A binder for this site on a PCI domain-containing protein from Meyerozyma has a mixed surface to deal with. Aliphatic side chains sit among acids, amides and exposed backbone, so covering the greasy parts risks taking water away from polar groups that then need new partners. The structures and binding changes described here are all computed, and none is measured in the lab.

Target sequence: MSVNTLLGDPDRVNYKPYLACDGSEQEKNTIELFAFGDYCHYQKYRENYIDLDPESWLKLIKLTALTNASKYEGTTVSQEEFCREITPALAIFQEKTNRAMHVDQLFIELVDQGWVELKLNDASKSVRVENVIALRDAYSGEELRVLHRDDVVDKDVQLATEKIRQWSKKLTTS

Starting nanobody, numbered sequentially along the chain: QVQLVESGGGLVQPGRSLRLSCAASGYISSIKRTAWYRQAPGKQRELVASIFSSGSTRYADSVKGRFTISRDNGKNTVYLQMNSLKPEDTAVYYCNVLPGDYWGQGTQVTVSS

Folding the sequences together gives this model.
Amino acid sequence: MSVNTLLGDPDRVNYKPYLACDGSEQEKNTIELFAFGDYCHYQKYRENYIDLDPESWLKLIKLTALTNASKYEGTTVSQEEFCREITPALAIFQEKTNRAMHVDQLFIELVDQGWVELKLNDASKSVRVENVIALRDAYSGEELRVLHRDDVVDKDVQLATEKIRQWSKKLTTS
Amino acid sequence: QVQLVESGGGLVQPGRSLRLSCAASGYISSIKRTAWYRQAPGKQRELVASIFSSGSTRYADSVKGRFTISRDNGKNTVYLQMNSLKPEDTAVYYCNVLPGDYWGQGTQVTVSS
């Protein structure tokens, strides 16, 4: 199985099991990206990664959206804020692959695949993230190849989610 | 950690029925979604049916009205009832759970005269 086939598998959410695979340096780096990173990291560290085929490229954009869904779980956020990184990523995707994917279609696919439960409000241009069903890999101290610790624990989704989980455990066990 | 074991596959004639089972063990209280997927030789794996912890279900268009996903009262086993089977339903059927993205080993379904 090629790395692009693994990355682009439409049903795969978690990439931690593959971090220790045999492969080129760029292939191993790209698996780390799909486990812990997002589309912005792909662009920031571009030369460290393999070329993505269209399916893997779209998958990374979907994983980026899933990270945002986790960040806003249980809240309402403007569609503009939710999609700030996603809208430009989809525009570049369309330019490079000649395949259109609109943000509304992306939301529909995430919901249809059962990864999230969302409510979109056209009047307020907002999204309510009801439930995140597919959880991305959490960074747990793994040795990083390309990503820096600040990339995986900055003010974004995983740090906030882990704090909430830790607080919930303390309340229920003490 | 969730472990999944599929069973119930076999060879049947077109128009007949099969019921697949997916038995879950381990940390099953965390399961939010159980789904059945299938993969025919040379084709991409496709989502067939899902059941959520809420009890909601969803189906691929190709199986609506013929397949039913259900869960037992203990929520340890998820079933796929497959009626009016067609040759194009021939595939390996896998169960999958979220979160965690755990997969079973698969069970072969062959619909042939």

In the starting model, the nanobody's CDR1 and CDR2 cover target Val111 to Gly114 and Asn131 to Ile133. CDR3 lies against target Ile133 to Leu135, and the framework reaches target Asp9 and Asp11. Each round makes one or more swaps in the working design, meaning the best design so far.

Round 1 is F52L+D101Y. In CDR2, Phe52 rests on target Gly114 and Ile133, while CDR3's Asp101 grazes the target stretch from Asp11 to Asn14. The variant's predicted affinity is far lower than the working design's, and no reliable pose emerges. Losing the aromatic ring may matter, but the two effects cannot be separated.

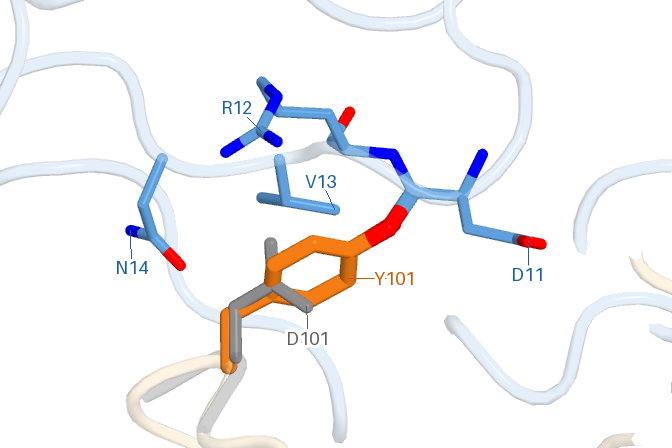
D101Y near target Asp11 to Asn14, with the old side chain gray, the new one orange and target residues blue. Each close-up shows one of several predicted models, with close polar atoms joined by dashes; the discussion ignores those that don't recur across predictions.

Round 2, R33L+D101W, changes the same lightly engaged Asp101 along with CDR1's Arg33, which hydrogen-bonds to the backbone of target Gln113. With both in place, predicted binding falls steeply, and the nanobody's placement becomes uncertain. Leucine's side chain cannot make that bond, though either swap could be responsible.

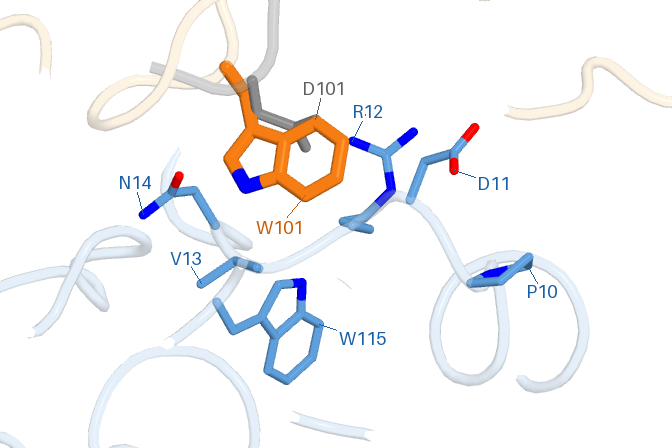
D101W beside target Pro10 to Asn14 and Trp115.

Round 3 tries R33V alone, again replacing the binder's link to the target Gln113 backbone. Modelled binding comes out much weaker than for the working design, with no dependable pose. A short, branched valine probably has too little reach here, and it offers no hydrogen bond.

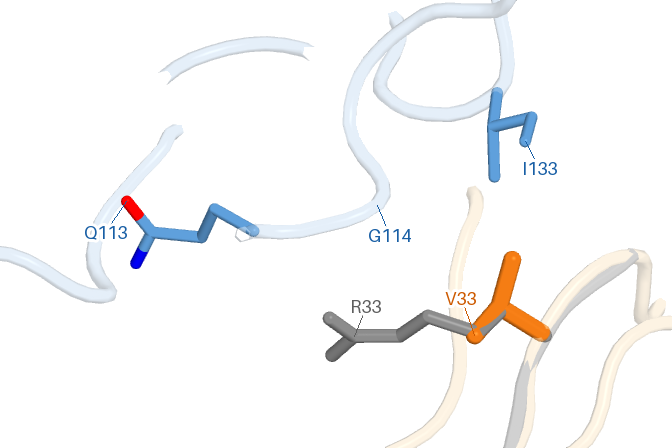
R33V laid onto the earlier pose, with target Gln113, Gly114 and Ile133.

Round 4 is K32Q in CDR1. Lys32 hydrogen-bonds to target Asn131 and the Val132 backbone while lying against Ile133. Predicted binding trails the working design's by a wide margin, and the complex is poorly defined. Glutamine can still donate hydrogen bonds, which suggests that lysine's charge or length matters.

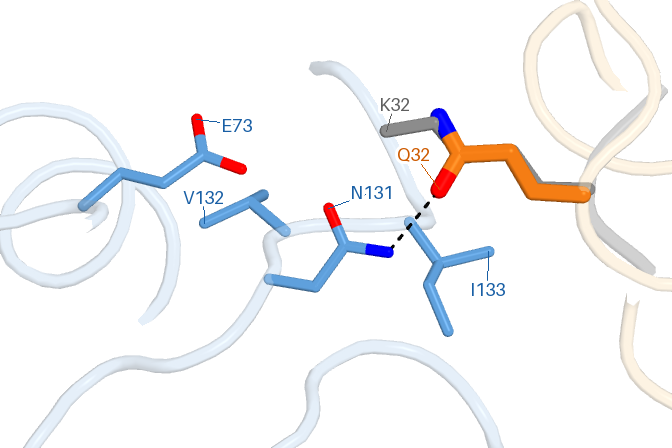
K32Q among target Glu73, Asn131, Val132 and Ile133.

Round 5 makes L98G+G100I in CDR3, where Leu98 contacts target Ile133 and Ala134, and Gly100 just brushes target Asn14. Computed affinity is far lower, with no trustworthy arrangement of the two chains. Lost nonpolar contact is one possible cause, and relocating a glycine could also reshape the loop.

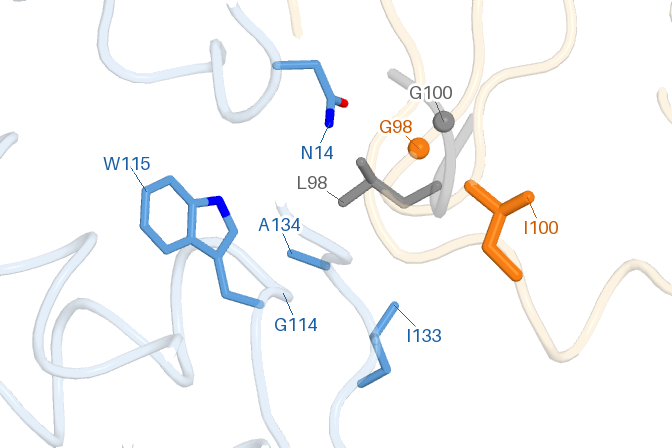
L98G+G100I with target Asn14, Trp115, Ile133 and Ala134.

Round 6 is R58I in CDR2. Arg58 leans on target Val111 and hydrogen-bonds to its backbone. With isoleucine in place, predicted binding drops sharply and no clear pose remains. Nonpolar contact alone apparently cannot replace a long side chain with a polar tip.

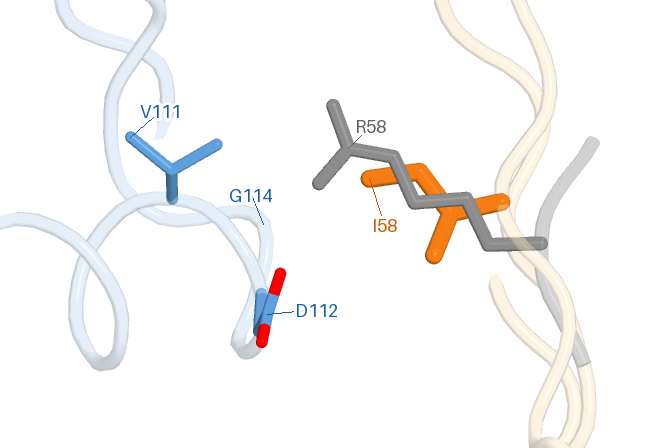
R58I next to target Val111, Asp112 and Gly114.

Round 7 tests D101S by itself, at the CDR3 position that skims target Asp11 to Asn14. Binding is modelled as much weaker, without a settled pose. Such light contacts do not explain the result, although the aspartate may support the loop's shape or charge balance. The Asp101 swaps could therefore have contributed in rounds 1 and 2.

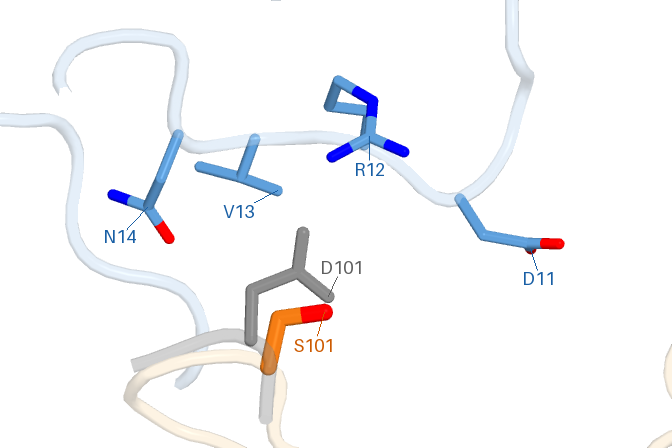
D101S alongside target Asp11, Arg12, Val13 and Asn14.

Round 8, K32Y+R33W, puts aromatics where binder Lys32 meets target Asn131 to Ile133 and binder Arg33 meets the target Gln113 backbone. Predicted binding lags far behind the working design, which is still the starting sequence. The placement is too uncertain to read contacts from, but given round 4, losing the lysine may be enough.

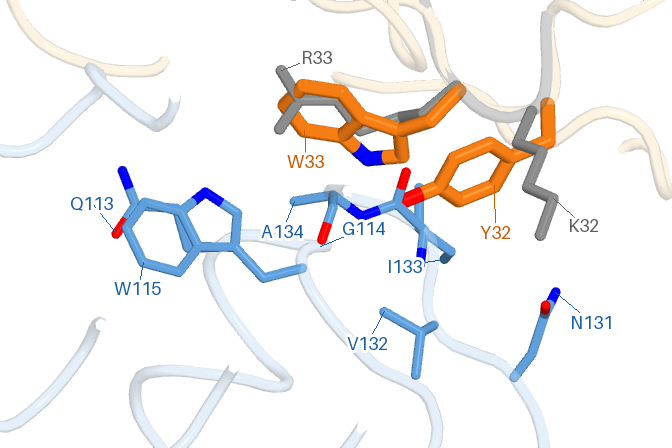
K32Y+R33W laid onto the earlier pose, with target Gln113 to Trp115 and Asn131 to Ala134.

Round 9 is R33Y+S53P. Binder Arg33 holds the target Gln113 backbone, whereas CDR2's Ser53 has no consistent target contact. Predicted affinity is far higher, and both swaps enter the working design. Tyr33 hydrogen-bonds to the backbone of target Asp112 and covers Gly114 and Ile133, while Pro53 sits against target Asn131.

The nanobody also shifts. Its framework Leu47 now meets target Asp112, and its Phe52 trades target Gly114 for Val111 and Glu117. Binder Lys32 loses its bond to target Asn131, and binder Tyr37 leaves target Asp11. Tyrosine plausibly suits this mixed patch by combining a flat ring with a hydroxyl, and proline may stiffen CDR2, but neither can be credited alone.

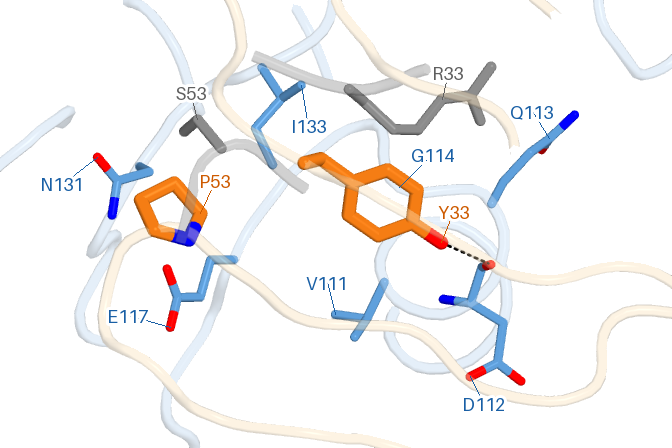
R33Y+S53P with target Val111 to Gly114, Glu117, Asn131 and Ile133.

Round 10 makes P99F in CDR3, where Pro99 now has only glancing contact with target Ile133. With phenylalanine there, computed binding falls a long way and the docking becomes unreliable. The old contact explains little, so the cause may be loop shape or a lack of room.

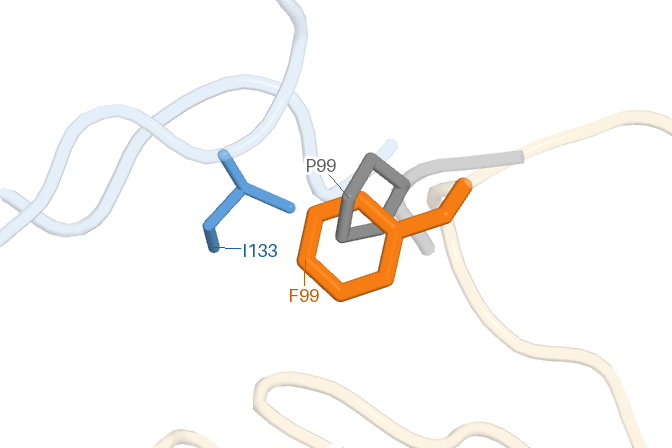
P99F laid onto the earlier pose, beside target Ile133.

Round 11 is K32W+Y33N. Both binder residues touch target Ile133, with Lys32 bonding to the target's Val132 backbone and Tyr33 to its Asp112 backbone. Predicted binding comes out much weaker, and no convincing complex forms. Giving up both the lysine's amine and the tyrosine's ring probably undoes CDR1's fit, in unknown shares.

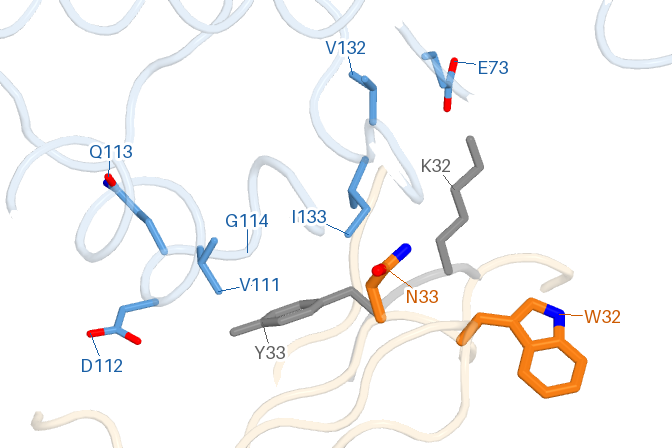
K32W+Y33N laid onto the earlier pose, with target Asp112, Gly114, Val132 and Ile133.

Round 12 tries R58N. In the current pose, binder Arg58 lies on target Val111 and forms a salt bridge with Asp112. Modelled binding trails the working design's. Asn58 still hydrogen-bonds to target Asp112, but that seems a poor exchange for the charge pair and the Val111 contact.

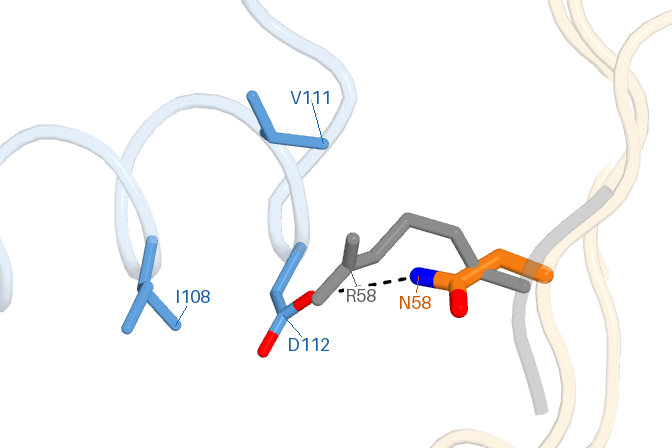
R58N near target Ile108, Val111 and Asp112.

Round 13 is S54K in CDR2, where Ser54 hydrogen-bonds to target Glu117 through both backbone and side chain. Predicted affinity is far lower. Lys54 forms a salt bridge with target Glu130 instead, and the pose moves, so that binder Phe52 regains target Gly114 while binder Lys32 loses the target Val132 backbone. The new charge pair apparently cannot repay the lost hydrogen bonds.

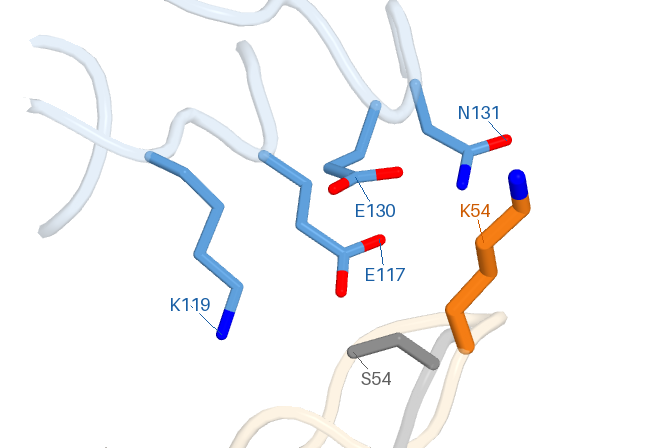
S54K among target Glu117, Lys119, Glu130 and Asn131.

Round 14 makes L98K in CDR3, where Leu98 now rests against target Gly114 and Ile133. With lysine in place, predicted binding rises, and the swap is carried forward. Lys98 keeps only the Gly114 contact, so direct contacts do not account for the gain. A positive charge may simply suit a site with several acidic residues.

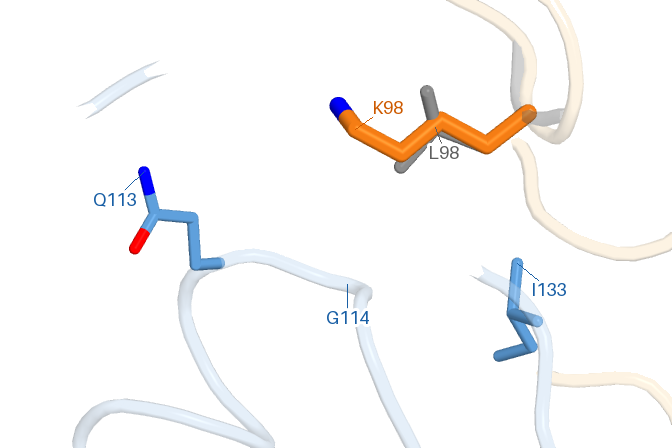
L98K beside target Gln113, Gly114 and Ile133.

Round 15 is S56T in CDR2, where Ser56 hydrogen-bonds to target Lys119. Computed binding comes out about equal, and the working design keeps serine. Thr56 lacks that bond and only skims target Glu117, which suggests the bond contributes little.

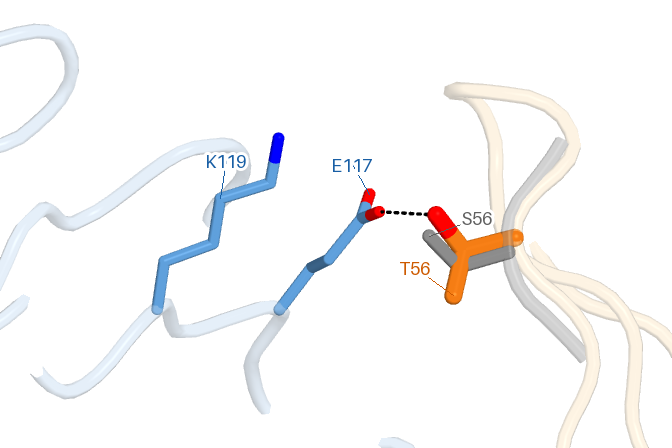
S56T with target Glu117 and Lys119.

Round 16, S54I, replaces the binder serine that hydrogen-bonds to target Glu117. Predicted binding falls short of the working design's. Ile54 lies against target Glu117 and Glu130 with no hydrogen bond to either. As with lysine, the likely cost is leaving Glu117 without its polar partner.

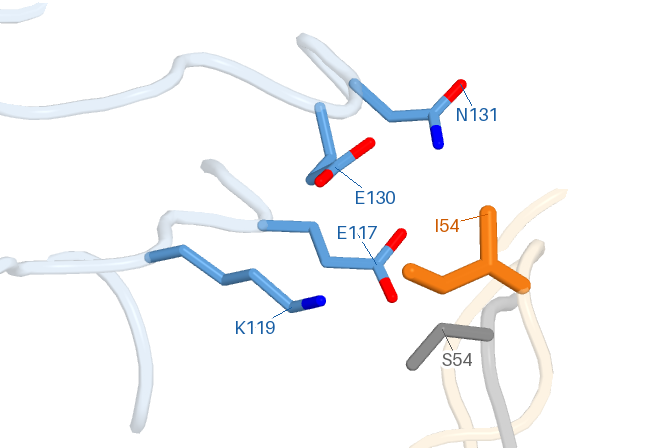
S54I near target Glu117, Lys119, Glu130 and Asn131.

Round 17 is F52M+P99I. Binder Phe52 spans target Val111, Glu117 and Ile133, while binder Pro99 hardly reaches Ile133. Expected affinity is far lower, and the pose is unresolved. Flexible methionine may fill the ring's place poorly, but round 10 suggests that losing the proline could also be responsible.

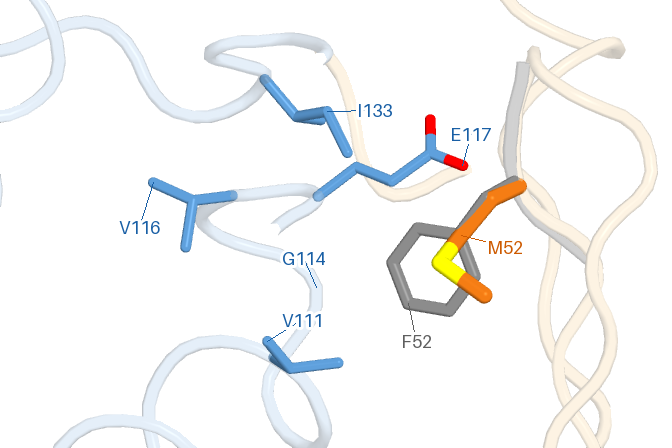
F52M laid onto the earlier pose, with target Val111, Gly114, Val116, Glu117 and Ile133.

The best design overall is R33Y+S53P+L98K. It is predicted to bind far better than the start, and its interface is modelled with confidence.

Final sequence: QVQLVESGGGLVQPGRSLRLSCAASGYISSIKYTAWYRQAPGKQRELVASIFPSGSTRYADSVKGRFTISRDNGKNTVYLQMNSLKPEDTAVYYCNVKPGDYWGQGTQVTVSS

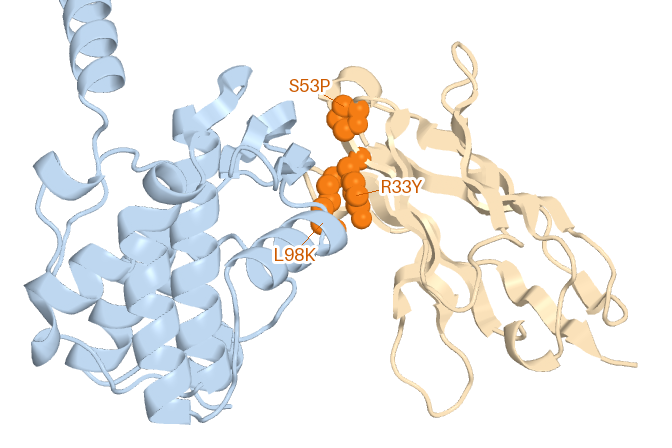
The whole final complex, with the target pale blue, the binder pale orange and side chains that differ from the start as orange spheres.

For this target, the predictions favor aromatic cover over its Val111, Gly114 and Ile133, supplied by binder Tyr33 and Phe52, with binder Pro53 against target Asn131. Tyr33 and Pro53 are supported only as a pair, and Phe52 is never swapped alone. The tyrosine keeps its packing in the final model but no longer shows its hydrogen bond.

Around that patch, they favor well-placed polar groups on the binder: lysine at 32 for the target Val132 backbone, a small hydroxyl at 54 for target Glu117, and arginine at 58 for target Val111 and Asp112. Lysine is preferred to leucine at binder position 98, and position 56 accepts serine or threonine. The predictions argue against aliphatic replacements at 33 or 58, bulkier side chains at 54, and giving up Lys32. They also favor keeping the binder's Pro99 and Asp101, where single swaps are costly even though those residues scarcely meet the target.